# Fitting a helical minibinder to the PHLDA2 PH domain

An isoleucine sits at the very end of the target chain, just past a helix, offering both a greasy side chain and backbone atoms that can form hydrogen bonds. It marks one edge of a site that spans the helix and a neighbouring strand in the PH domain of human pleckstrin homology-like domain family A member 2 (PHLDA2).

The target sequence: VLREGELEKRSDSLFQLWKKKRGVLTSDRLSLFPASPRARPKELRFHSILKVDCVERTGKYVYFTIVTTDHKEIDFRCAGESCWNAAIALALI

The starting 89-residue minibinder: SLRRRRLHRALQDALMQAINIFLDYRRERRRTGSVSAAEIEEVRQLALRLRASIAAVFRGRISPEDEAALREFRRIRRRAERARRRRAQ

All structures and outcomes here were computed, with each effect judged by comparing predicted interfaces rather than by experiment. Each variant was built from and compared with the parent sequence, meaning the best design up to that point.

## 1. Glutamate in place of Leu23

With glutamate in place of Leu23, predicted binding got much worse. This leucine, on the binder's first helix, had rested against the target's Leu92, and the variant could not be placed reliably on the target. A charge probably suited that nonpolar contact poorly.

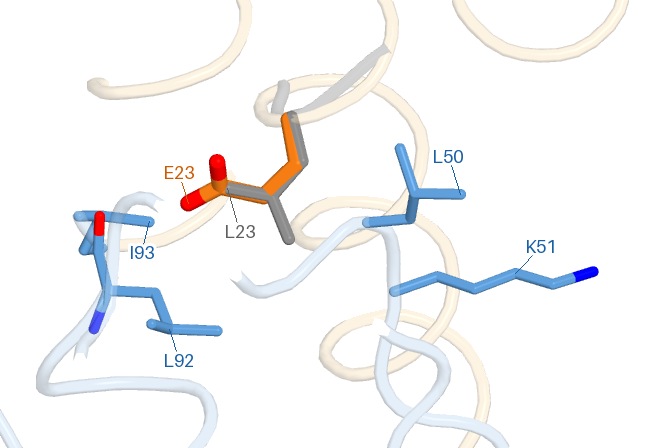
Glutamate (orange) in place of Leu23 (gray), overlaid on the parent's pose, with target residues Leu50, Lys51, Leu92 and Ile93 in blue. Each close-up shows one of several predicted models, with close polar atoms joined by dashes; the discussion ignores those that don't recur across predictions.

## 2. Arginine in place of Gln45

Introduced into the parent sequence, arginine in place of Gln45 produced essentially no change in predicted binding. Neither side chain made a lasting target contact from this spot on the binder's second helix, which likely explains the indifference. Glutamine stayed.

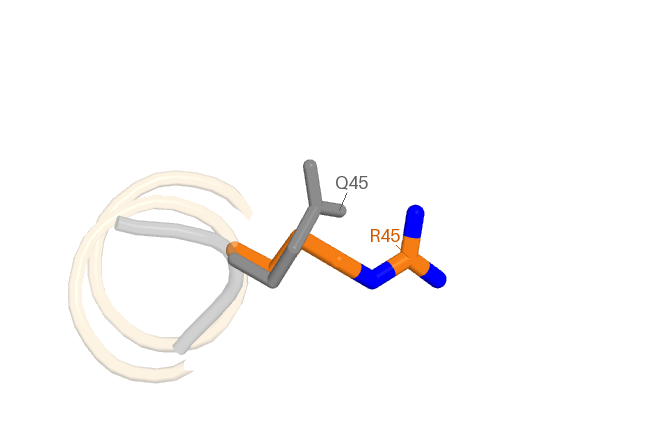
Arginine in place of Gln45, with no target residue near enough to show.

## 3. Methionine in place of Ala47

Were methionine adopted in place of Ala47, the target was expected to be held far more weakly. The alanine, on the second helix, only grazed the target's Ile93, and the variant had no dependable binding arrangement. There may have been too little room for a long side chain.

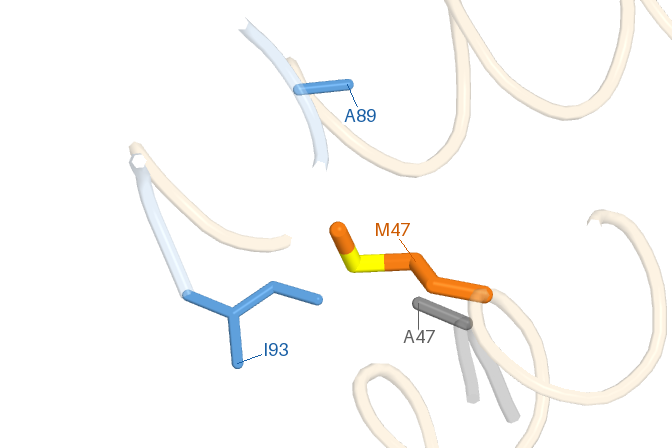
Methionine in place of Ala47, beside target residues Ala89 and Ile93.

## 4. Methionine in place of Asn20

Methionine in place of Asn20 pushed predicted binding sharply downward. From the first helix, asparagine had leaned on the target's Lys51 and hydrogen-bonded to Asp53 and the Val52 backbone. With methionine the binder's placement became uncertain, plausibly because the strand's polar groups had lost their amide partner.

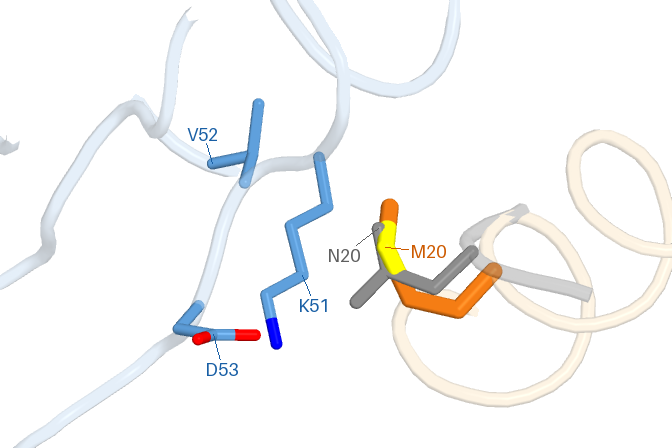
Methionine in place of Asn20, with target residues Lys51, Val52 and Asp53.

## 5. Glycine in place of Arg51

Glycine in place of Arg51 rendered the binder far more potent in the predictions. The arginine, on the second helix, had lain against the target's Leu90, which glycine hardly reached.

On the first helix, Leu15 gained contacts with the target's Ala86 and Ala89, Ile19 traded Leu90 for Leu92, and Leu23 loosened from Leu92. Removing a bulky, charged residue may have let the binder settle better against the target's helix. This variant became the parent sequence.

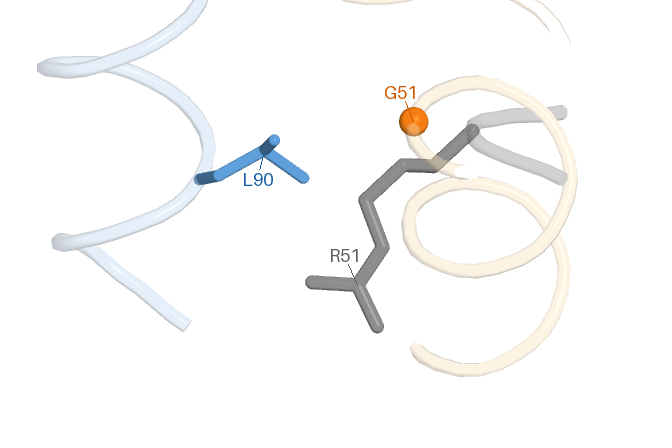
Glycine in place of Arg51, next to the target's Leu90.

## 6. Substitutions at Arg9, Asn20 and Leu23

When it came to aspartate in place of Arg9, histidine in place of Asn20 and aspartate in place of Leu23, modelled binding got much worse. Arg9 had touched the target's Arg57, Asn20 had bonded to the strand, and Leu23 had brushed Leu92 and nearby residues. None of the replacements held a stable contact, and the binder's Leu15 and Met16 lost packing too. No single substitution could be blamed.

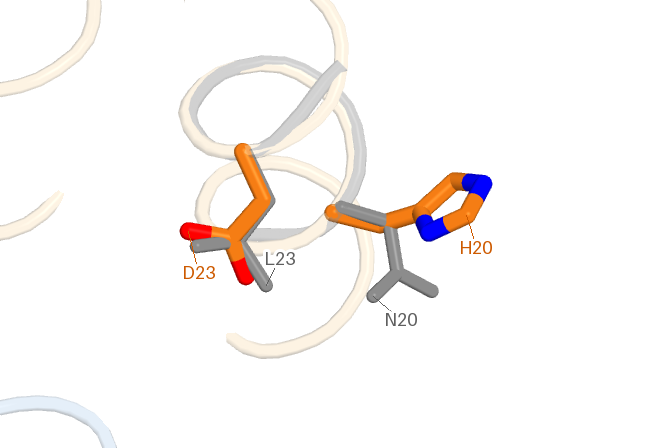
Histidine in place of Asn20 and aspartate in place of Leu23, with the parent overlaid on the new pose and no target residue close enough to show.

## 7. Glycine in place of Asn20

Introduced into the parent sequence, glycine in place of Asn20 produced a large loss in predicted binding. Contacts with the target's Lys51, Val52 and Asp53 vanished, while the binder's Leu15 left Ala89 and its Ile19 left Leu92. Since both methionine and glycine fared badly, asparagine's hydrogen bonding was probably what mattered.

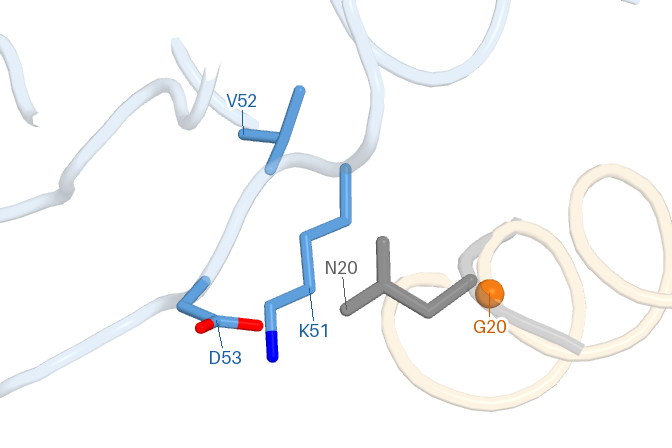
Glycine in place of Asn20, facing target residues Lys51, Val52 and Asp53.

## 8. Substitutions at Met16, Asn20 and Leu48

With glutamine in place of Met16 and tyrosine in place of both Asn20 and Leu48, the target was predicted to be held far more weakly. Position 16 exchanged the target's Val52 and Asn85 for Cys54. Tyr20 still bonded to Asp53 but no longer to the Val52 backbone, and the binder's Arg27 lost its bond to the Leu50 backbone.

On the second helix, Tyr48 and Arg44 gained hydrogen bonds to the target's Ile93 backbone. These apparently could not offset the losses, though each substitution's share remained unknown.

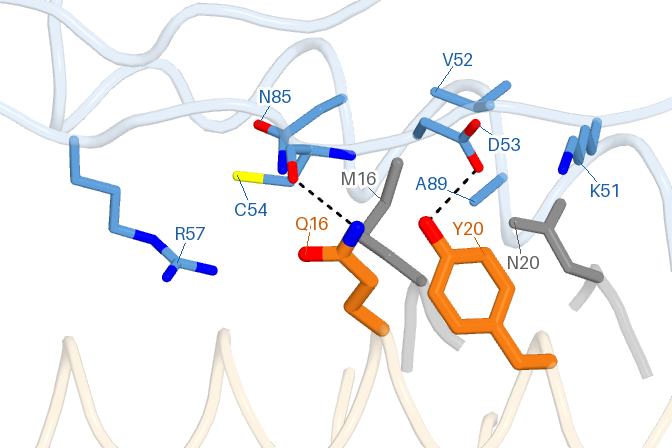
Glutamine in place of Met16 and tyrosine in place of Asn20, with target residues including Val52, Asp53, Cys54 and Asn85.

## 9. Phenylalanine in place of Leu48

Phenylalanine in place of Leu48 drove computed binding steeply downward. Both side chains sat against the target's Ile93, and the binder's Arg44 even gained a hydrogen bond to that residue's backbone. The contacts did not explain the drop.

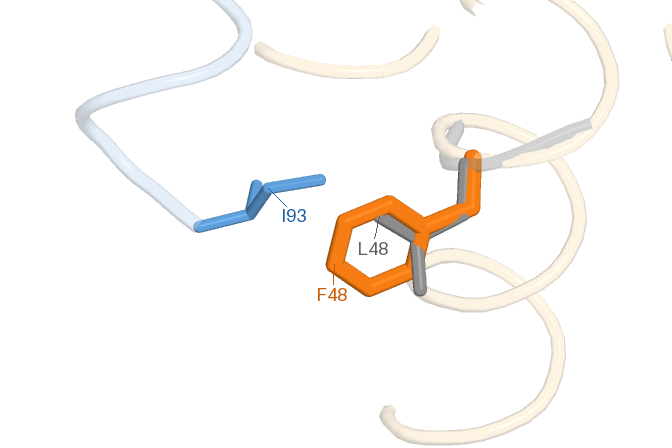
Phenylalanine in place of Leu48, beside the target's Ile93.

## 10. Phenylalanine in place of Leu23

Phenylalanine in place of Leu23 left the binder less potent, as modelled. Where leucine had made only glancing contact, the ring pressed against the target's Leu92 and Ile93, and the binder's Gln12 reached Cys83. However, its Leu15, Met16 and Ile19 came away from Ala89, Asn85 and Leu92, respectively. The ring may have won local contact at the expense of the whole helix's fit.

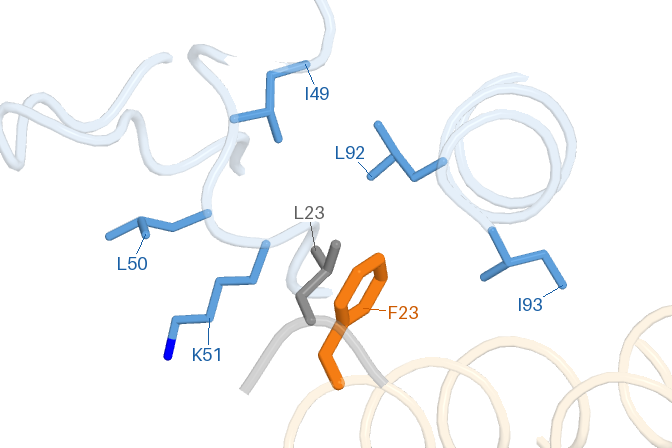
Phenylalanine in place of Leu23, among target residues Ile49, Leu50, Lys51, Leu92 and Ile93.

## 11. Tryptophan in place of Leu48

Placed in the parent sequence, tryptophan in place of Leu48 produced a loss in predicted binding. Contact with the target's Ile93 persisted, leaving no obvious cause. Leucine seemed to fit better than an aromatic ring, but size alone was no explanation, since tryptophan cost less than the smaller phenylalanine.

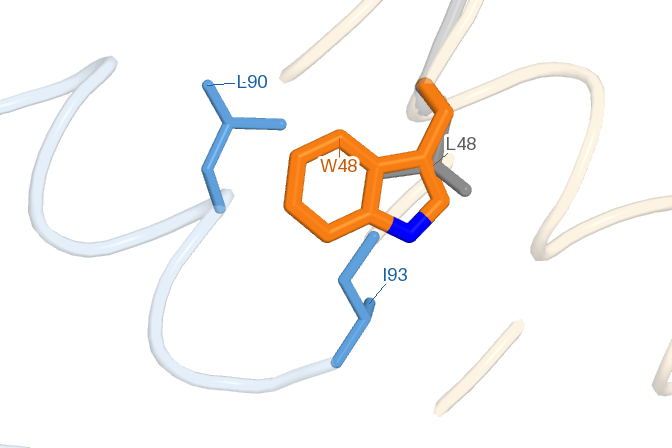
Tryptophan in place of Leu48, with target residues Leu90 and Ile93.

## 12. Glutamine in place of Arg44

Were glutamine adopted in place of Arg44, a weaker hold on the target was expected. Both residues touched the target's Ile93 from the second helix, so the contacts left the cause open. Arginine's reach or positive charge may have suited the end of the target chain better.

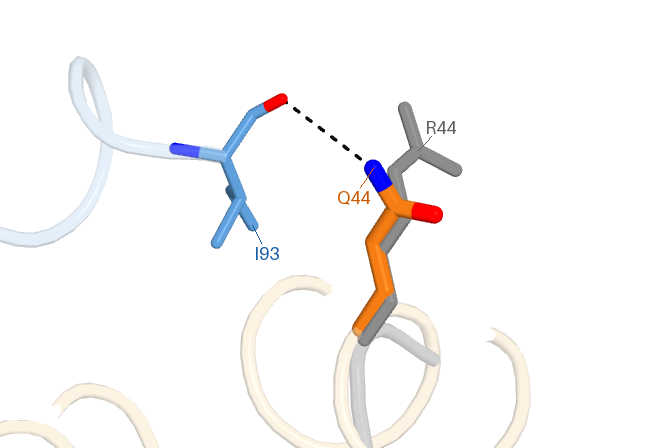
Glutamine in place of Arg44, near the target's Ile93.

## 13. Substitutions at Asp13, Met16 and Arg27

Together, glutamine in place of Asp13, tryptophan in place of Met16 and tyrosine in place of Arg27 pushed predicted binding far downward. Tryptophan spread across the target's Val52, Cys54, Asn85 and Ala89. Meanwhile, position 13 lost its salt bridge to Arg57, position 27 let go of Leu50, and the binder's Asn20 lost its bond to Asp53. Broader packing seemed a poor trade for these polar links, although the substitutions were not tested separately.

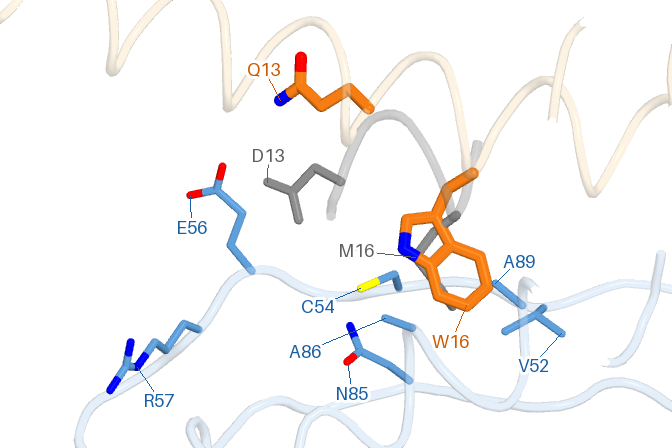
Tryptophan in place of Met16 and glutamine in place of Asp13, with target residues including Val52, Cys54, Arg57, Asn85 and Ala89.

## 14. Valine in place of Ile19

Valine in place of Ile19 rendered the binder more potent in the predictions. Though a carbon smaller, it kept the contacts with the target's Ala89 and Leu92 and added Ile93, while the binder's Arg44 gained a hydrogen bond to the Ile93 backbone. The trimmed side chain may have nested more comfortably against the target's helix. Valine joined Gly51 in the parent sequence.

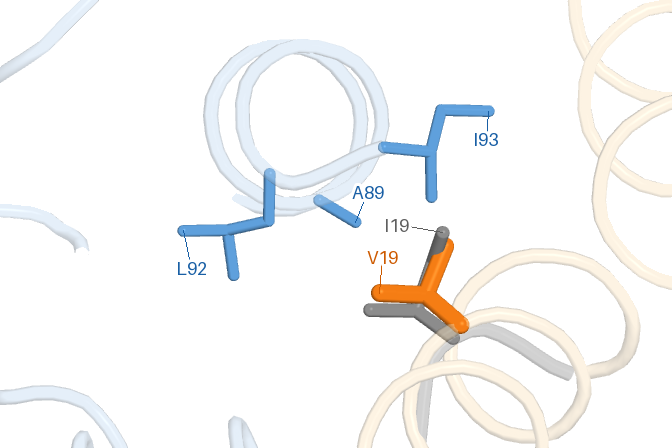
Valine in place of Ile19, with target residues Ala89, Leu92 and Ile93.

## 15. Methionine in place of Ile54

As for methionine in place of Ile54, predicted binding stayed about where it was. Methionine reached from the second helix to the target's Ala86, whereas isoleucine had made no consistent contact, and the binder's Gln12 bonded to Arg57. Perhaps cancelling these gains, its Leu15 left Ala89 and its Arg9 lay close to the similarly charged Arg57. The parent sequence was retained.

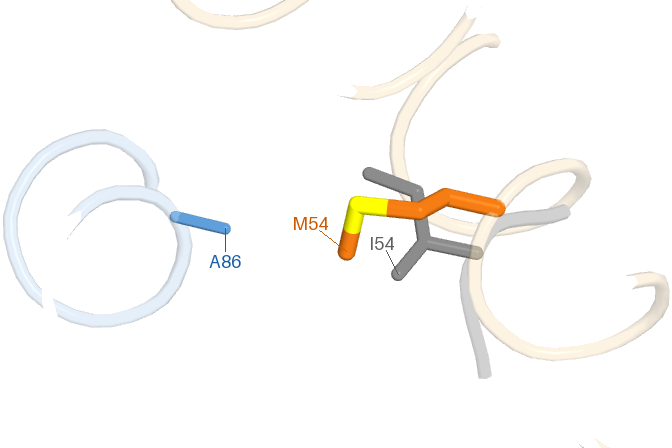
Methionine in place of Ile54, beside the target's Ala86.

## 16. Substitutions at Arg9, Gln12 and Ile54

Introduced together, aspartate in place of Arg9 and methionine in place of both Gln12 and Ile54 produced a gain in predicted binding. Asp9 formed a salt bridge with the target's Arg57, which Arg9 had merely touched. Position 12 gave up a hydrogen bond to Asn85 for packing against Cys83, and Met54 again met Ala86. The binder's Met16 also took over from Leu15 at Ala89.

Because Met54 alone had changed little, the gain probably involved the charge reversal, Met12 or both. All three substitutions entered the parent sequence.

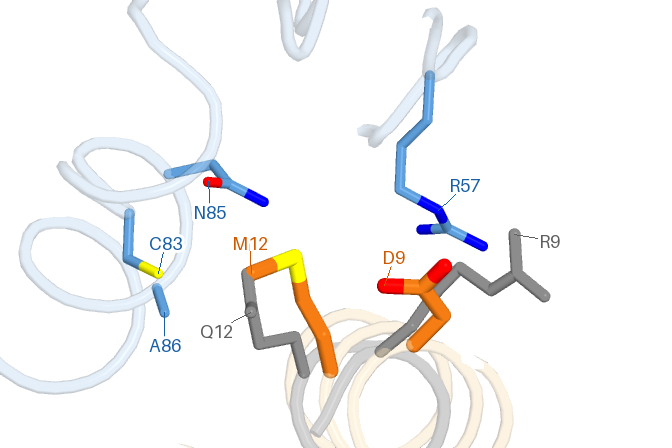
Methionine in place of Gln12 and aspartate in place of Arg9, with target residues Arg57, Cys83, Asn85 and Ala86.

## 17. Tyrosine in place of Leu23

Were tyrosine adopted in place of Leu23, the target was expected to be held much more weakly. Tyrosine kept leucine's contact with the target's Leu92 and added a hydrogen bond to its backbone, but the binder's Val19 lost Leu92 and its Asn20 lost Lys51. As with phenylalanine, a ring here seemed to unseat its neighbours.

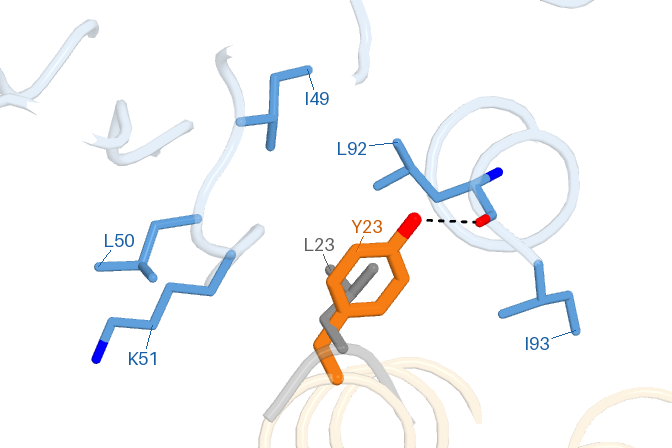
Tyrosine in place of Leu23, among target residues Ile49, Leu50, Lys51, Leu92 and Ile93.

## 18. Arginine in place of Met16

Arginine in place of Met16 pushed modelled binding downward. Methionine had spanned the target's strand and helix, touching Val52, Asn85 and Ala89. Arginine left the helix, lying against Val52 and Val55 and bonding to the Val52 backbone. The binder's Met12 also lost Cys83, and its Asp13 lost the salt bridge to Arg57, suggesting that the new charge disturbed the surrounding interface. Methionine stayed.

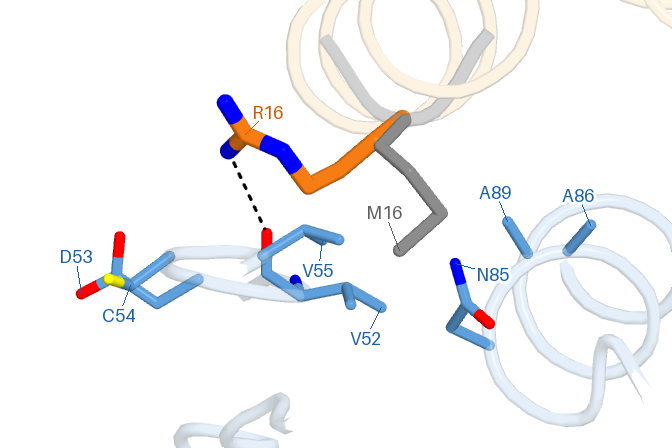
Arginine in place of Met16, with target residues including Val52, Val55, Asn85 and Ala89.

## The resulting design

Variant 16 was the best overall and was predicted to bind far better than the start, with a confidently modelled interface. It carried Asp9, Met12, Val19, Gly51 and Met54.

Its sequence: SLRRRRLHDALMDALMQAVNIFLDYRRERRRTGSVSAAEIEEVRQLALRLGASMAAVFRGRISPEDEAALREFRRIRRRAERARRRRAQ

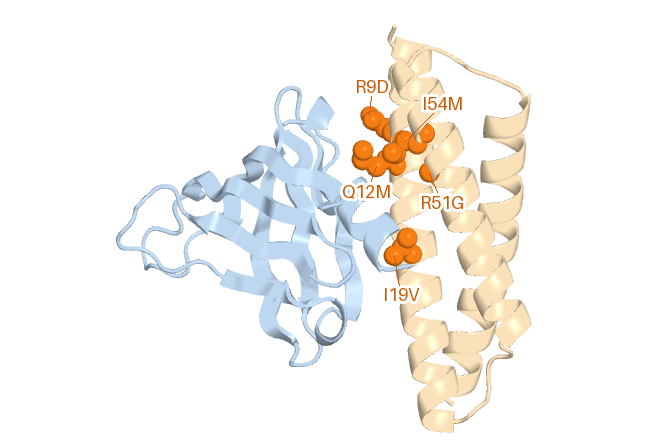
The whole final complex, with the target in pale blue, the binder in pale orange and the side chains that differ from the start as orange spheres.

## What this target wants from a binder

Along the target's strand, the predictions favored polar partners on the binder's first helix: asparagine at 20 for Asp53 and the Val52 backbone, arginine at 27 for the Leu50 backbone, and aspartates at 9 and 13 for Arg57. Of these positions, only 20 was tested alone.

Around the target's helix and Ile93, they favored mostly aliphatic side chains: methionine at 16, valine at 19, and leucine at 23 and 48. They also preferred arginine to glutamine at 44, and strongly preferred glycine to arginine at 51. The binder's Met12, Leu15, Phe22, Met54 and Phe58 completed the modelled surface.

The predictions argued against aromatic rings at 23 or 48, an acid at 23, arginine at 16, a long side chain at 47 and giving up Asn20. Extra contacts at one position were often not enough when neighbouring residues lost theirs.